Editing a nanobody against a Hyphomicrobiales helix-turn-helix protein

The target was a helix-turn-helix protein from Hyphomicrobiales, possibly a single domain of it: MRFPDAVAEIRRSLGLTQEQFAEITGTTKRQVAEIETGKANPTVETLQRIAGLFGFSLGFVPRKSSEMQAPKM

The starting nanobody, numbered sequentially along its chain, was: QVQLVESGGGLVQAGGSLRLSCAASGYTSSISSMGWFRQAPGKEREGVAAMLSRSGFTLYADSVKGRFTISRDKGKNTVYLQMDSLKPEDTATYYCAALEISSSLKASYHWGQGTQVTVSS

Modelled complex:
């Protein structure tokens, strides 16, 4: 599963609009929309805010864990 | 109020398996996911696996992917963590957790008491 599709699947599974998801993850509606369509490369901070909702962390150096799939970069 | 009770922890040799259970009572529609965290001594609590309530979509920490499987019963009130190919580094207290997202978009967790998993070499 591609990362943008995974973000959209998580959001829909939570029953949240893009605006609501942005609010709970500390991002913006525009950022959420751009991430879900693949038009933006989200920052590590943004990815950590999303992963952090479920208690997962994205590793820098050293890498420790990721949610369902490592970000595609 | 949601109450979570874990069971199934214990001592097991490396390469072995354990199955954790978490029974939830007071489950509400505002519970967005149920899952498992773990905390080893001297480390921060970390997410292990989660299942989103509406869809059953699963999420795993990279360190356990392919070895651990989260599942639930038909009532969605009990979640399980099947832990296979256990390693000494999996040794931790495992906590059942329920993520609640309120109508005001406030995210909070409900926690179980924890169950100890110890993997000997």
């Amino acid at each position: 599963m591609r990362f943008p599709d995974a973000v959209a699947e998580i959001r829909r599974s939570l029953g949240l609009t893009q605006e609501q998801f942005a609010e709970i993850t500390g991002t913006t509606k525009r950022q959420v929309a751009e991430i879900e369509t693949g038009k933006a490369n989200p920052t590590v901070e943004t990815l950590q805010r999303i992963a952090g909702l479920f208690g997962f962390s994205l590793g820098f150096v050293p890498r420790k864990s990721s949610e369902m799939q490592a970000p595609k970069m | 109020q949601v109450q979570l009770v874990e069971s199934g922890g214990g001592l097991v040799q490396a390469g072995g398996s354990l199955r954790l259970s978490c029974a939830a009572s007071g489950y509400t529609s505002s519970i967005s996911s149920m899952g498992w965290f773990r905390q080893a001594p001297g480390k921060e609590r970390e997410g292990v696996a989660a299942m989103l309530s509406r869809s059953g979509f699963t999420l795993y920490a990279d360190s356990v992917k392919g070895r651990f499987t989260i599942s639930r019963d038909k009532g969605k009130n009990t979640v399980y963590l099947q832990m296979d190919s256990l390693k000494p580094e999996d040794t931790a207290t495992y906590y059942c957790a329920a993520l609640e997202i309120s109508s005001s978009l406030k995210a909070s967790y409900h926690w179980g008491q924890g169950t100890q998993v110890t993997v000997s070499s």

All structures and binding outcomes described here were computed rather than measured.

The first trial made the edit A107->S in the binder's CDR3, and it was expected to reduce affinity sharply. The alanine had rested against I24 on a target helix, whereas the serine variant could not be placed reliably. A hydroxyl is probably a poor neighbor for that nonpolar side chain. The starting design remained the template, the best design so far.

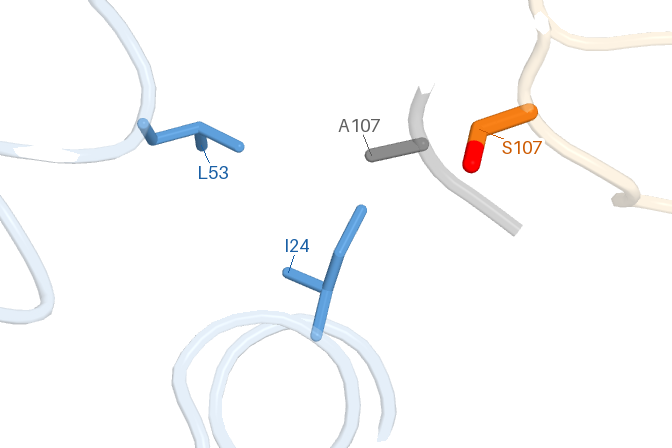
A107->S overlaid on the earlier pose near target I24 and L53, with the old side chain gray, the new one orange and target residues blue. Here and below, any dashes link polar atoms that lie close in one sampled model; the discussion ignores those that don't recur across predictions.

The second trial, F57->L in CDR2, ranked higher. Phenylalanine had lain against the target's M1, E9 and I10, and leucine kept E9 and I10 while giving up M1. The contacts alone do not explain the gain, though a smaller, flexible side chain may sit more comfortably against this helix. L57 joined the template.

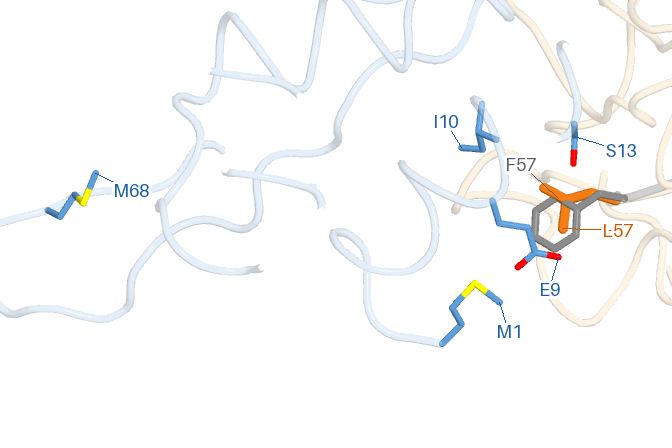
F57->L beside target M1, E9, I10 and S13.

Next came R54->L/S55->T, also in CDR2, and the pair was computed to be favorable. Arginine had touched the target's S13 and G15, while leucine touched only S13. Threonine preserved serine's hydrogen bond to S13 and added a methyl group. Elsewhere, binder L57 reached S13, and target F54 gained the binder's framework residue F37 as a partner but lost its L99. The loop may have settled more snugly, although neither edit can be credited alone. Both were carried forward.

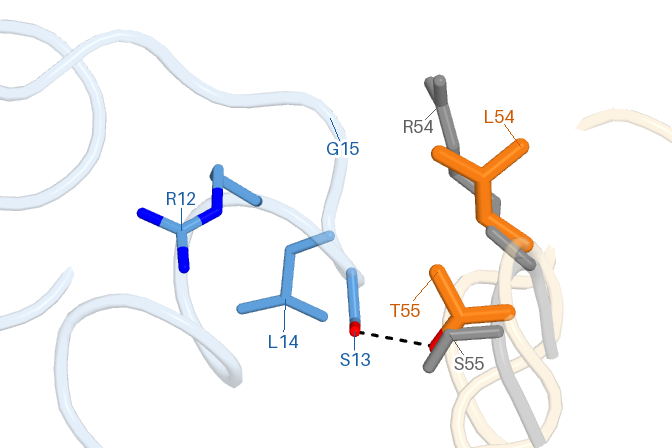
R54->L/S55->T beside target R12, S13, L14 and G15.

The fourth trial combined L52->Y in CDR2 with A107->V and was expected to give a weaker binder. L52 had nestled among the target's I10, S13, L14 and F54, and tyrosine kept all of these but F54. Valine packed against target I24, which alanine by now only grazed. The pose shifted, bringing new contacts with target F56 and G52 but breaking the backbone hydrogen bond between binder G47 and target G55. The template stayed as it was.

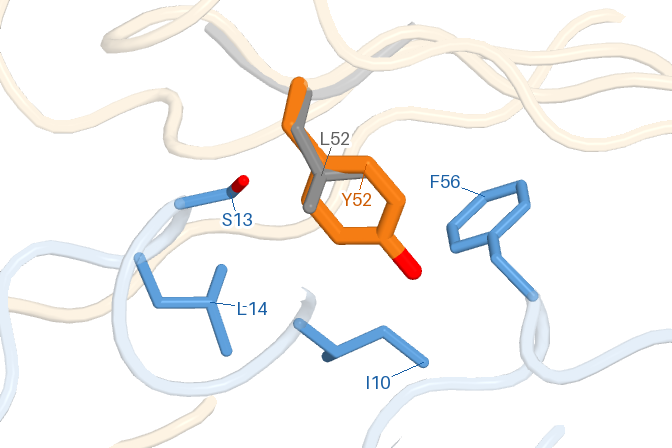
L52->Y, with the old binder overlaid on the new pose, near target I10, S13, L14 and F56.

In the fifth trial, L105->N in CDR3 ranked far lower. Leucine had lain across Q20, E23 and I24 of a target helix, and with asparagine no dependable complex emerged. Although glutamine and glutamate have polar tips, their stems combine with isoleucine to make a greasy surface, which a short amide probably covers poorly.

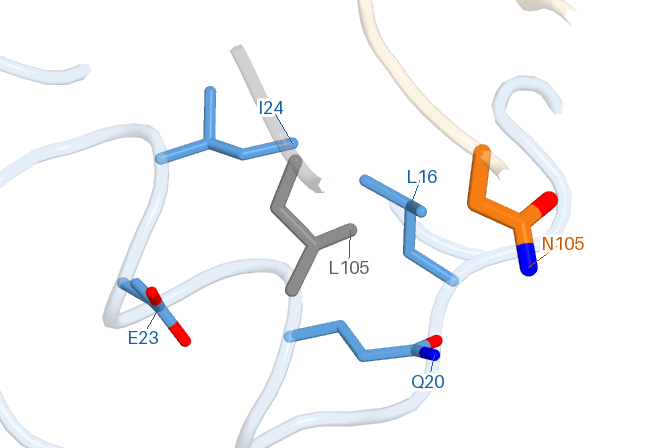
L105->N overlaid on the earlier pose near target L16, Q20, E23 and I24.

The sixth trial took L52->Y by itself, and the edit was computed to be strongly unfavorable. Again the pose moved and the bond between binder G47 and target G55 broke. Target F54 lost contact with binder positions 37, 52 and 59, suggesting that the ring was too large for the space leucine had filled. Since the fourth trial carried the same tyrosine and fell less far, V107 appears to have softened the damage there.

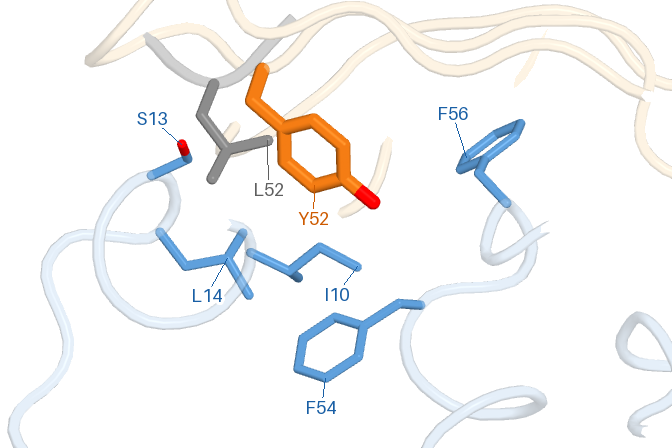
L52->Y among target I10, S13, L14, F54 and F56.

With L99->G in CDR3, the seventh trial was expected to yield a much weaker binder. Leucine had leaned on the target's L53, and the glycine variant had no trustworthy pose. Glycine removes the side chain and frees the backbone, so lost packing, a looser loop or both could have been responsible.

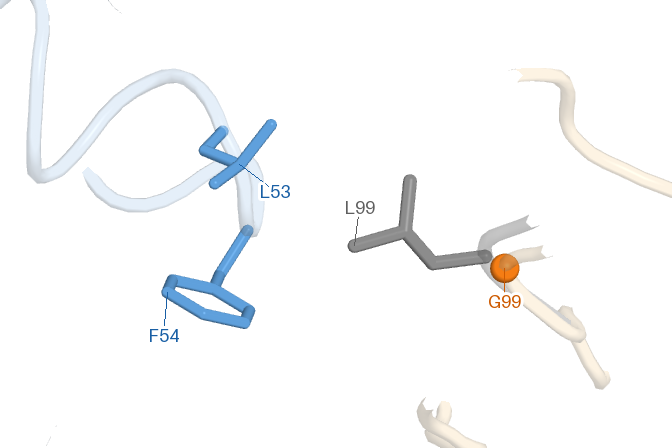
L99->G overlaid on the earlier pose near target L53 and F54.

The eighth trial, L54->R/Y109->R, ranked below the template. The restored arginine at binder position 54 touched target G15 again, along with S13. In CDR3, Y109 had hydrogen-bonded to the backbone of target L53, and arginine bonded to the backbones of both G52 and L53. Meanwhile, binder A50 met target F54, and binder L99 came away from L53. The added hydrogen bonding was not enough, perhaps because arginine is costly to strip of water, but the two edits' effects could not be separated.

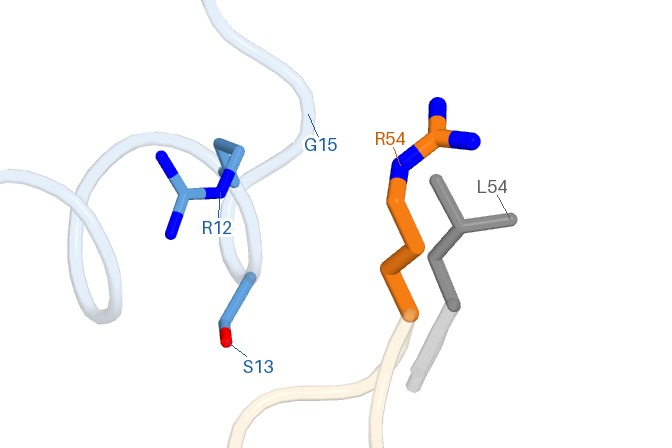
L54->R beside target R12, S13 and G15.

The ninth trial moved to CDR1 with S32->W, which was expected to reduce affinity greatly. Serine had only brushed the target's L14, and the tryptophan variant could not be positioned with confidence. There was probably too little room for so large a ring.

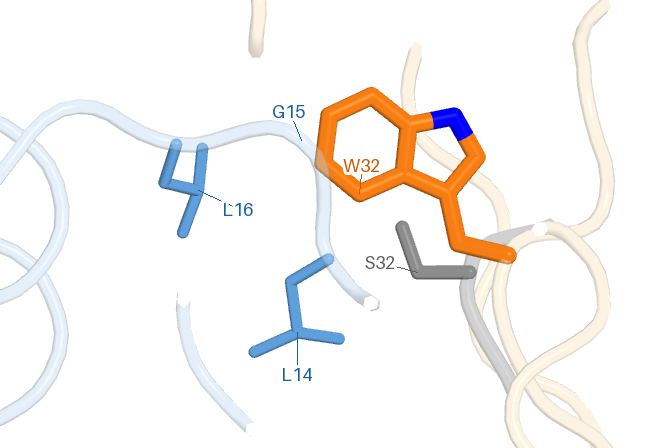
S32->W overlaid on the earlier pose near target L14, G15 and L16.

L54->H/L105->P, the tenth trial, was computed to be highly unfavorable. The binder's L54 had contacted target S13, and its L105 had covered Q20, E23 and I24, but the variant gave no reliable complex. Proline lacks leucine's reach and constrains the backbone, making it a plausible cause, though histidine may also have contributed.

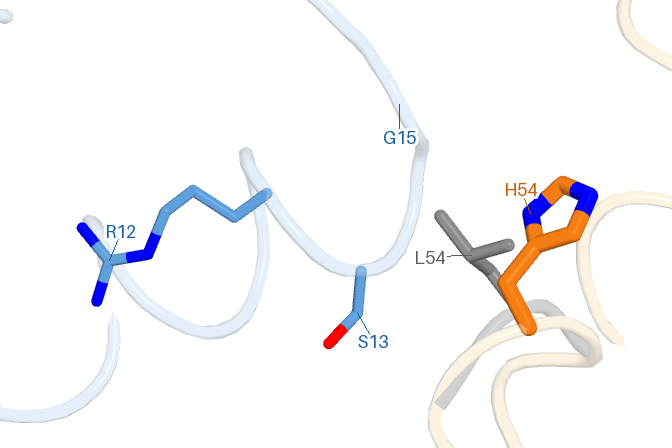
L54->H overlaid on the earlier pose near target R12, S13 and G15.

The eleventh trial introduced S32->V/A107->I and was expected to enhance affinity. Two glancing contacts became real packing, with valine against target L14 and isoleucine against target I24. Binder A50 and Y109 also gained packing on target F54 and L53, respectively, while binder L99 eased away from L53 and I101 from I24. Medium-sized, branched side chains plausibly filled gaps beside nonpolar target residues. Their separate contributions were unresolved, and both entered the template.

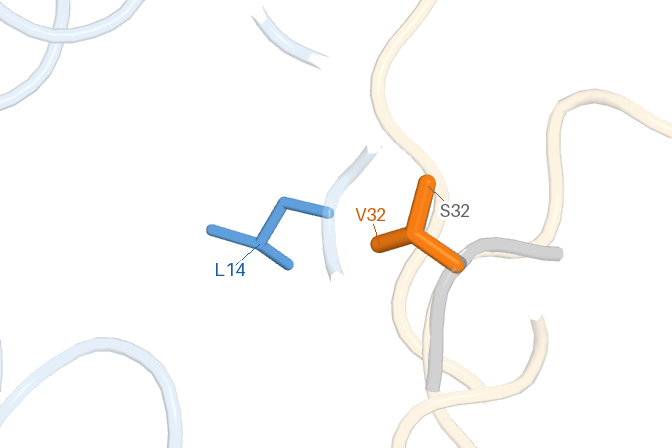
S32->V beside target L14.

In the twelfth trial, V32->F/A50->Y ranked far lower. Valine had packed against target L14, and alanine, in CDR2, against target F54. With both enlarged, the model found no convincing pose. Crowding seems likely, echoing tryptophan at position 32, but either ring could have caused it.

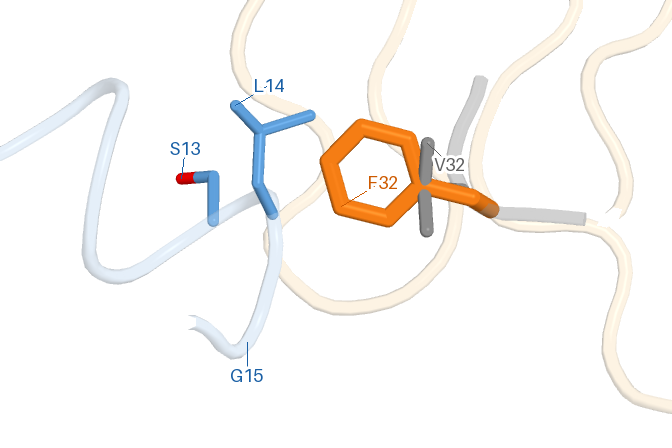
V32->F overlaid on the earlier pose near target S13, L14 and G15.

The thirteenth trial, L105->I, was expected to produce a weaker binder. Isoleucine held on to the target's Q20 and E23 but lost I24, and fresh contacts from binder L54 to target S13 and binder I101 to target L16 did not compensate. The two side chains are isomers, so shape probably mattered, with leucine branching farther from the backbone and reaching I24 more easily.

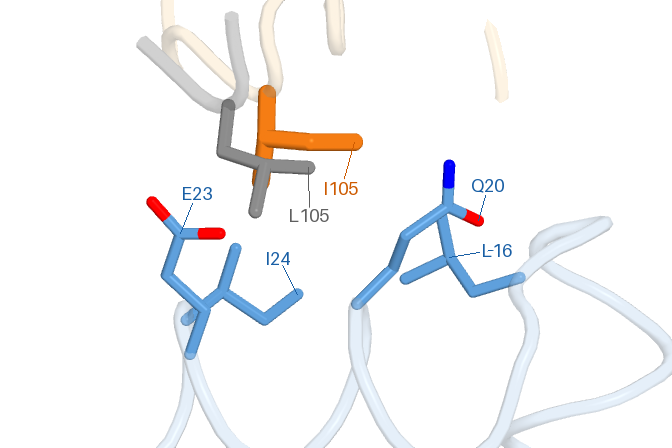
L105->I beside target L16, Q20, E23 and I24.

The fourteenth trial paired L52->S/L57->Y and was computed to be very unfavorable. The binder's L52 had contacted target I10, S13, L14 and F54, and its L57 had contacted E9, I10 and S13. No credible pose remained. Serine may have left a hollow in a nonpolar patch, while tyrosine put a ring back where leucine had outranked phenylalanine. The blame could not be divided.

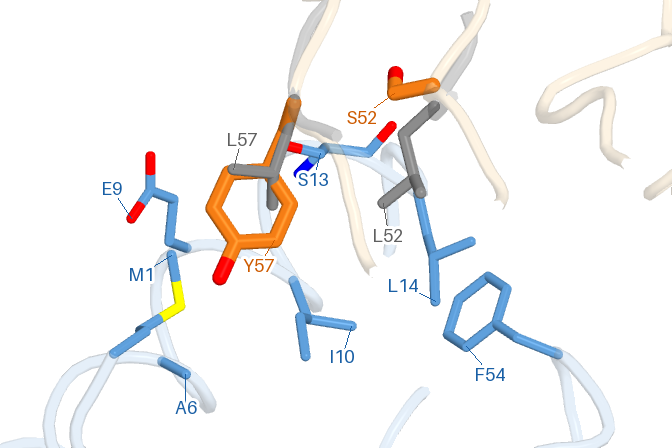
L52->S/L57->Y overlaid on the earlier pose near target E9, I10, S13, L14 and F54.

For the fifteenth trial the edits were L54->P/L59->V, and the design ranked far below the template. Binder position 54 was only lightly engaged with target S13 as either leucine or proline. At position 59, the shorter valine retained target F54 and F56 but no longer reached I10. That loss may have mattered, as may proline's constraint on CDR2.

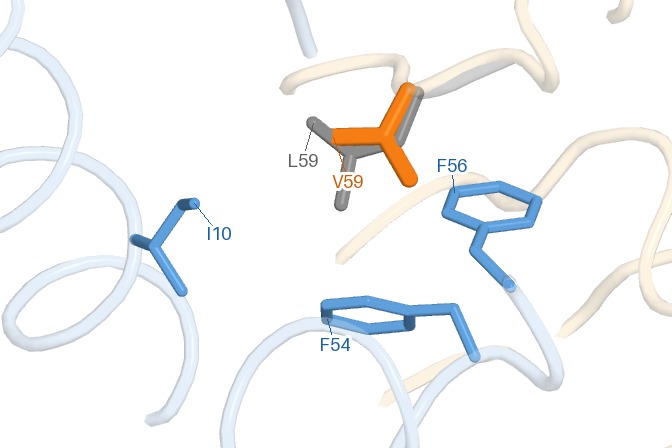
L59->V beside target I10, F54 and F56.

The sixteenth trial, L57->R/L99->G, was expected to reduce affinity substantially. Binder L57 had packed along target E9, I10 and S13, while L99 by now only skimmed target L53 and F54. The variant's placement was uncertain, so nothing showed whether arginine could pair with E9. L99->G had already been damaging alone on an earlier template, which leaves the arginine's own effect unknown.

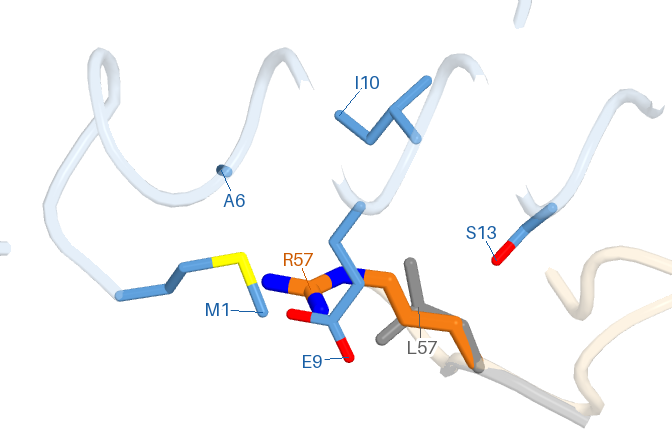
L57->R overlaid on the earlier pose near target M1, E9, I10 and S13.

The seventeenth trial made the edit L105->R, which ranked lower. Like isoleucine, arginine lay against the target's Q20 and E23 but missed I24, while binder L54 gained contact with target S13. No salt bridge to E23 appeared. Arginine's long stem may have supplied some packing that asparagine could not, without matching leucine's fit.

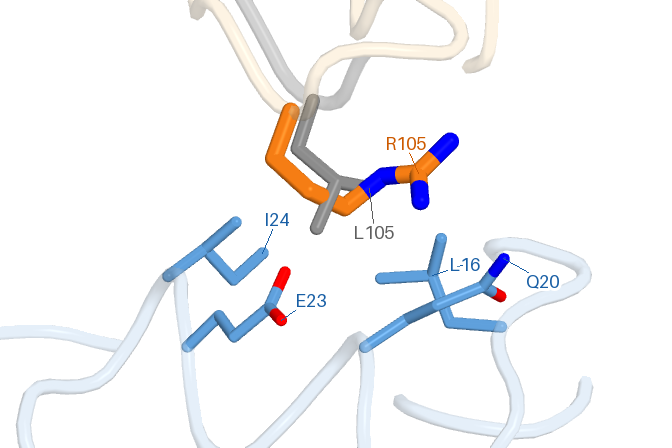
L105->R beside target L16, Q20, E23 and I24.

The best design overall was therefore the one from the eleventh trial, carrying S32->V/R54->L/S55->T/F57->L/A107->I. It ranked far above the starting nanobody, and its interface was predicted with confidence.

Its sequence was: QVQLVESGGGLVQAGGSLRLSCAASGYTSSIVSMGWFRQAPGKEREGVAAMLSLTGLTLYADSVKGRFTISRDKGKNTVYLQMDSLKPEDTATYYCAALEISSSLKISYHWGQGTQVTVSS

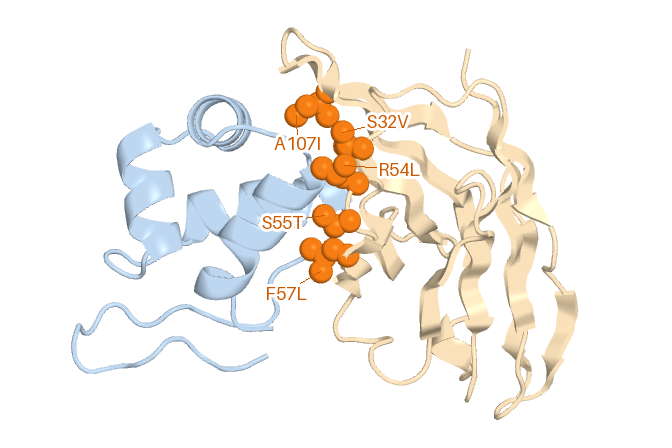
The whole final complex, with the target pale blue, the binder pale orange and side chains that differ from the start as orange spheres.

For this target, the predictions favored closely fitted, mostly aliphatic side chains. The target's I10, L14, F54 and F56 were best covered by binder leucines at 52, 57 and 59, with valine at 32 and the unedited F37, A50 and A61 around them. The target helix bearing Q20, E23 and I24 favored leucine at 105 and a branched nonpolar residue at 107. Leucine at 99 was worth keeping despite its light contact, and leucine at 54 was favored only as part of a pair with T55. Hydrogen bonds ran from binder T55 to target S13, from binder Y109 to the backbone of target L53, and between the backbones of binder G47 and target G55.

The predictions argued against aromatic rings at binder positions 32, 52 and 57, small polar residues at 105 and 107, and glycine at 99. Designs with a ring at 50, a shorter side chain at 52 or 59, a proline at 54 or 105, or arginine at 109 also ranked lower, though those edits were only seen alongside others.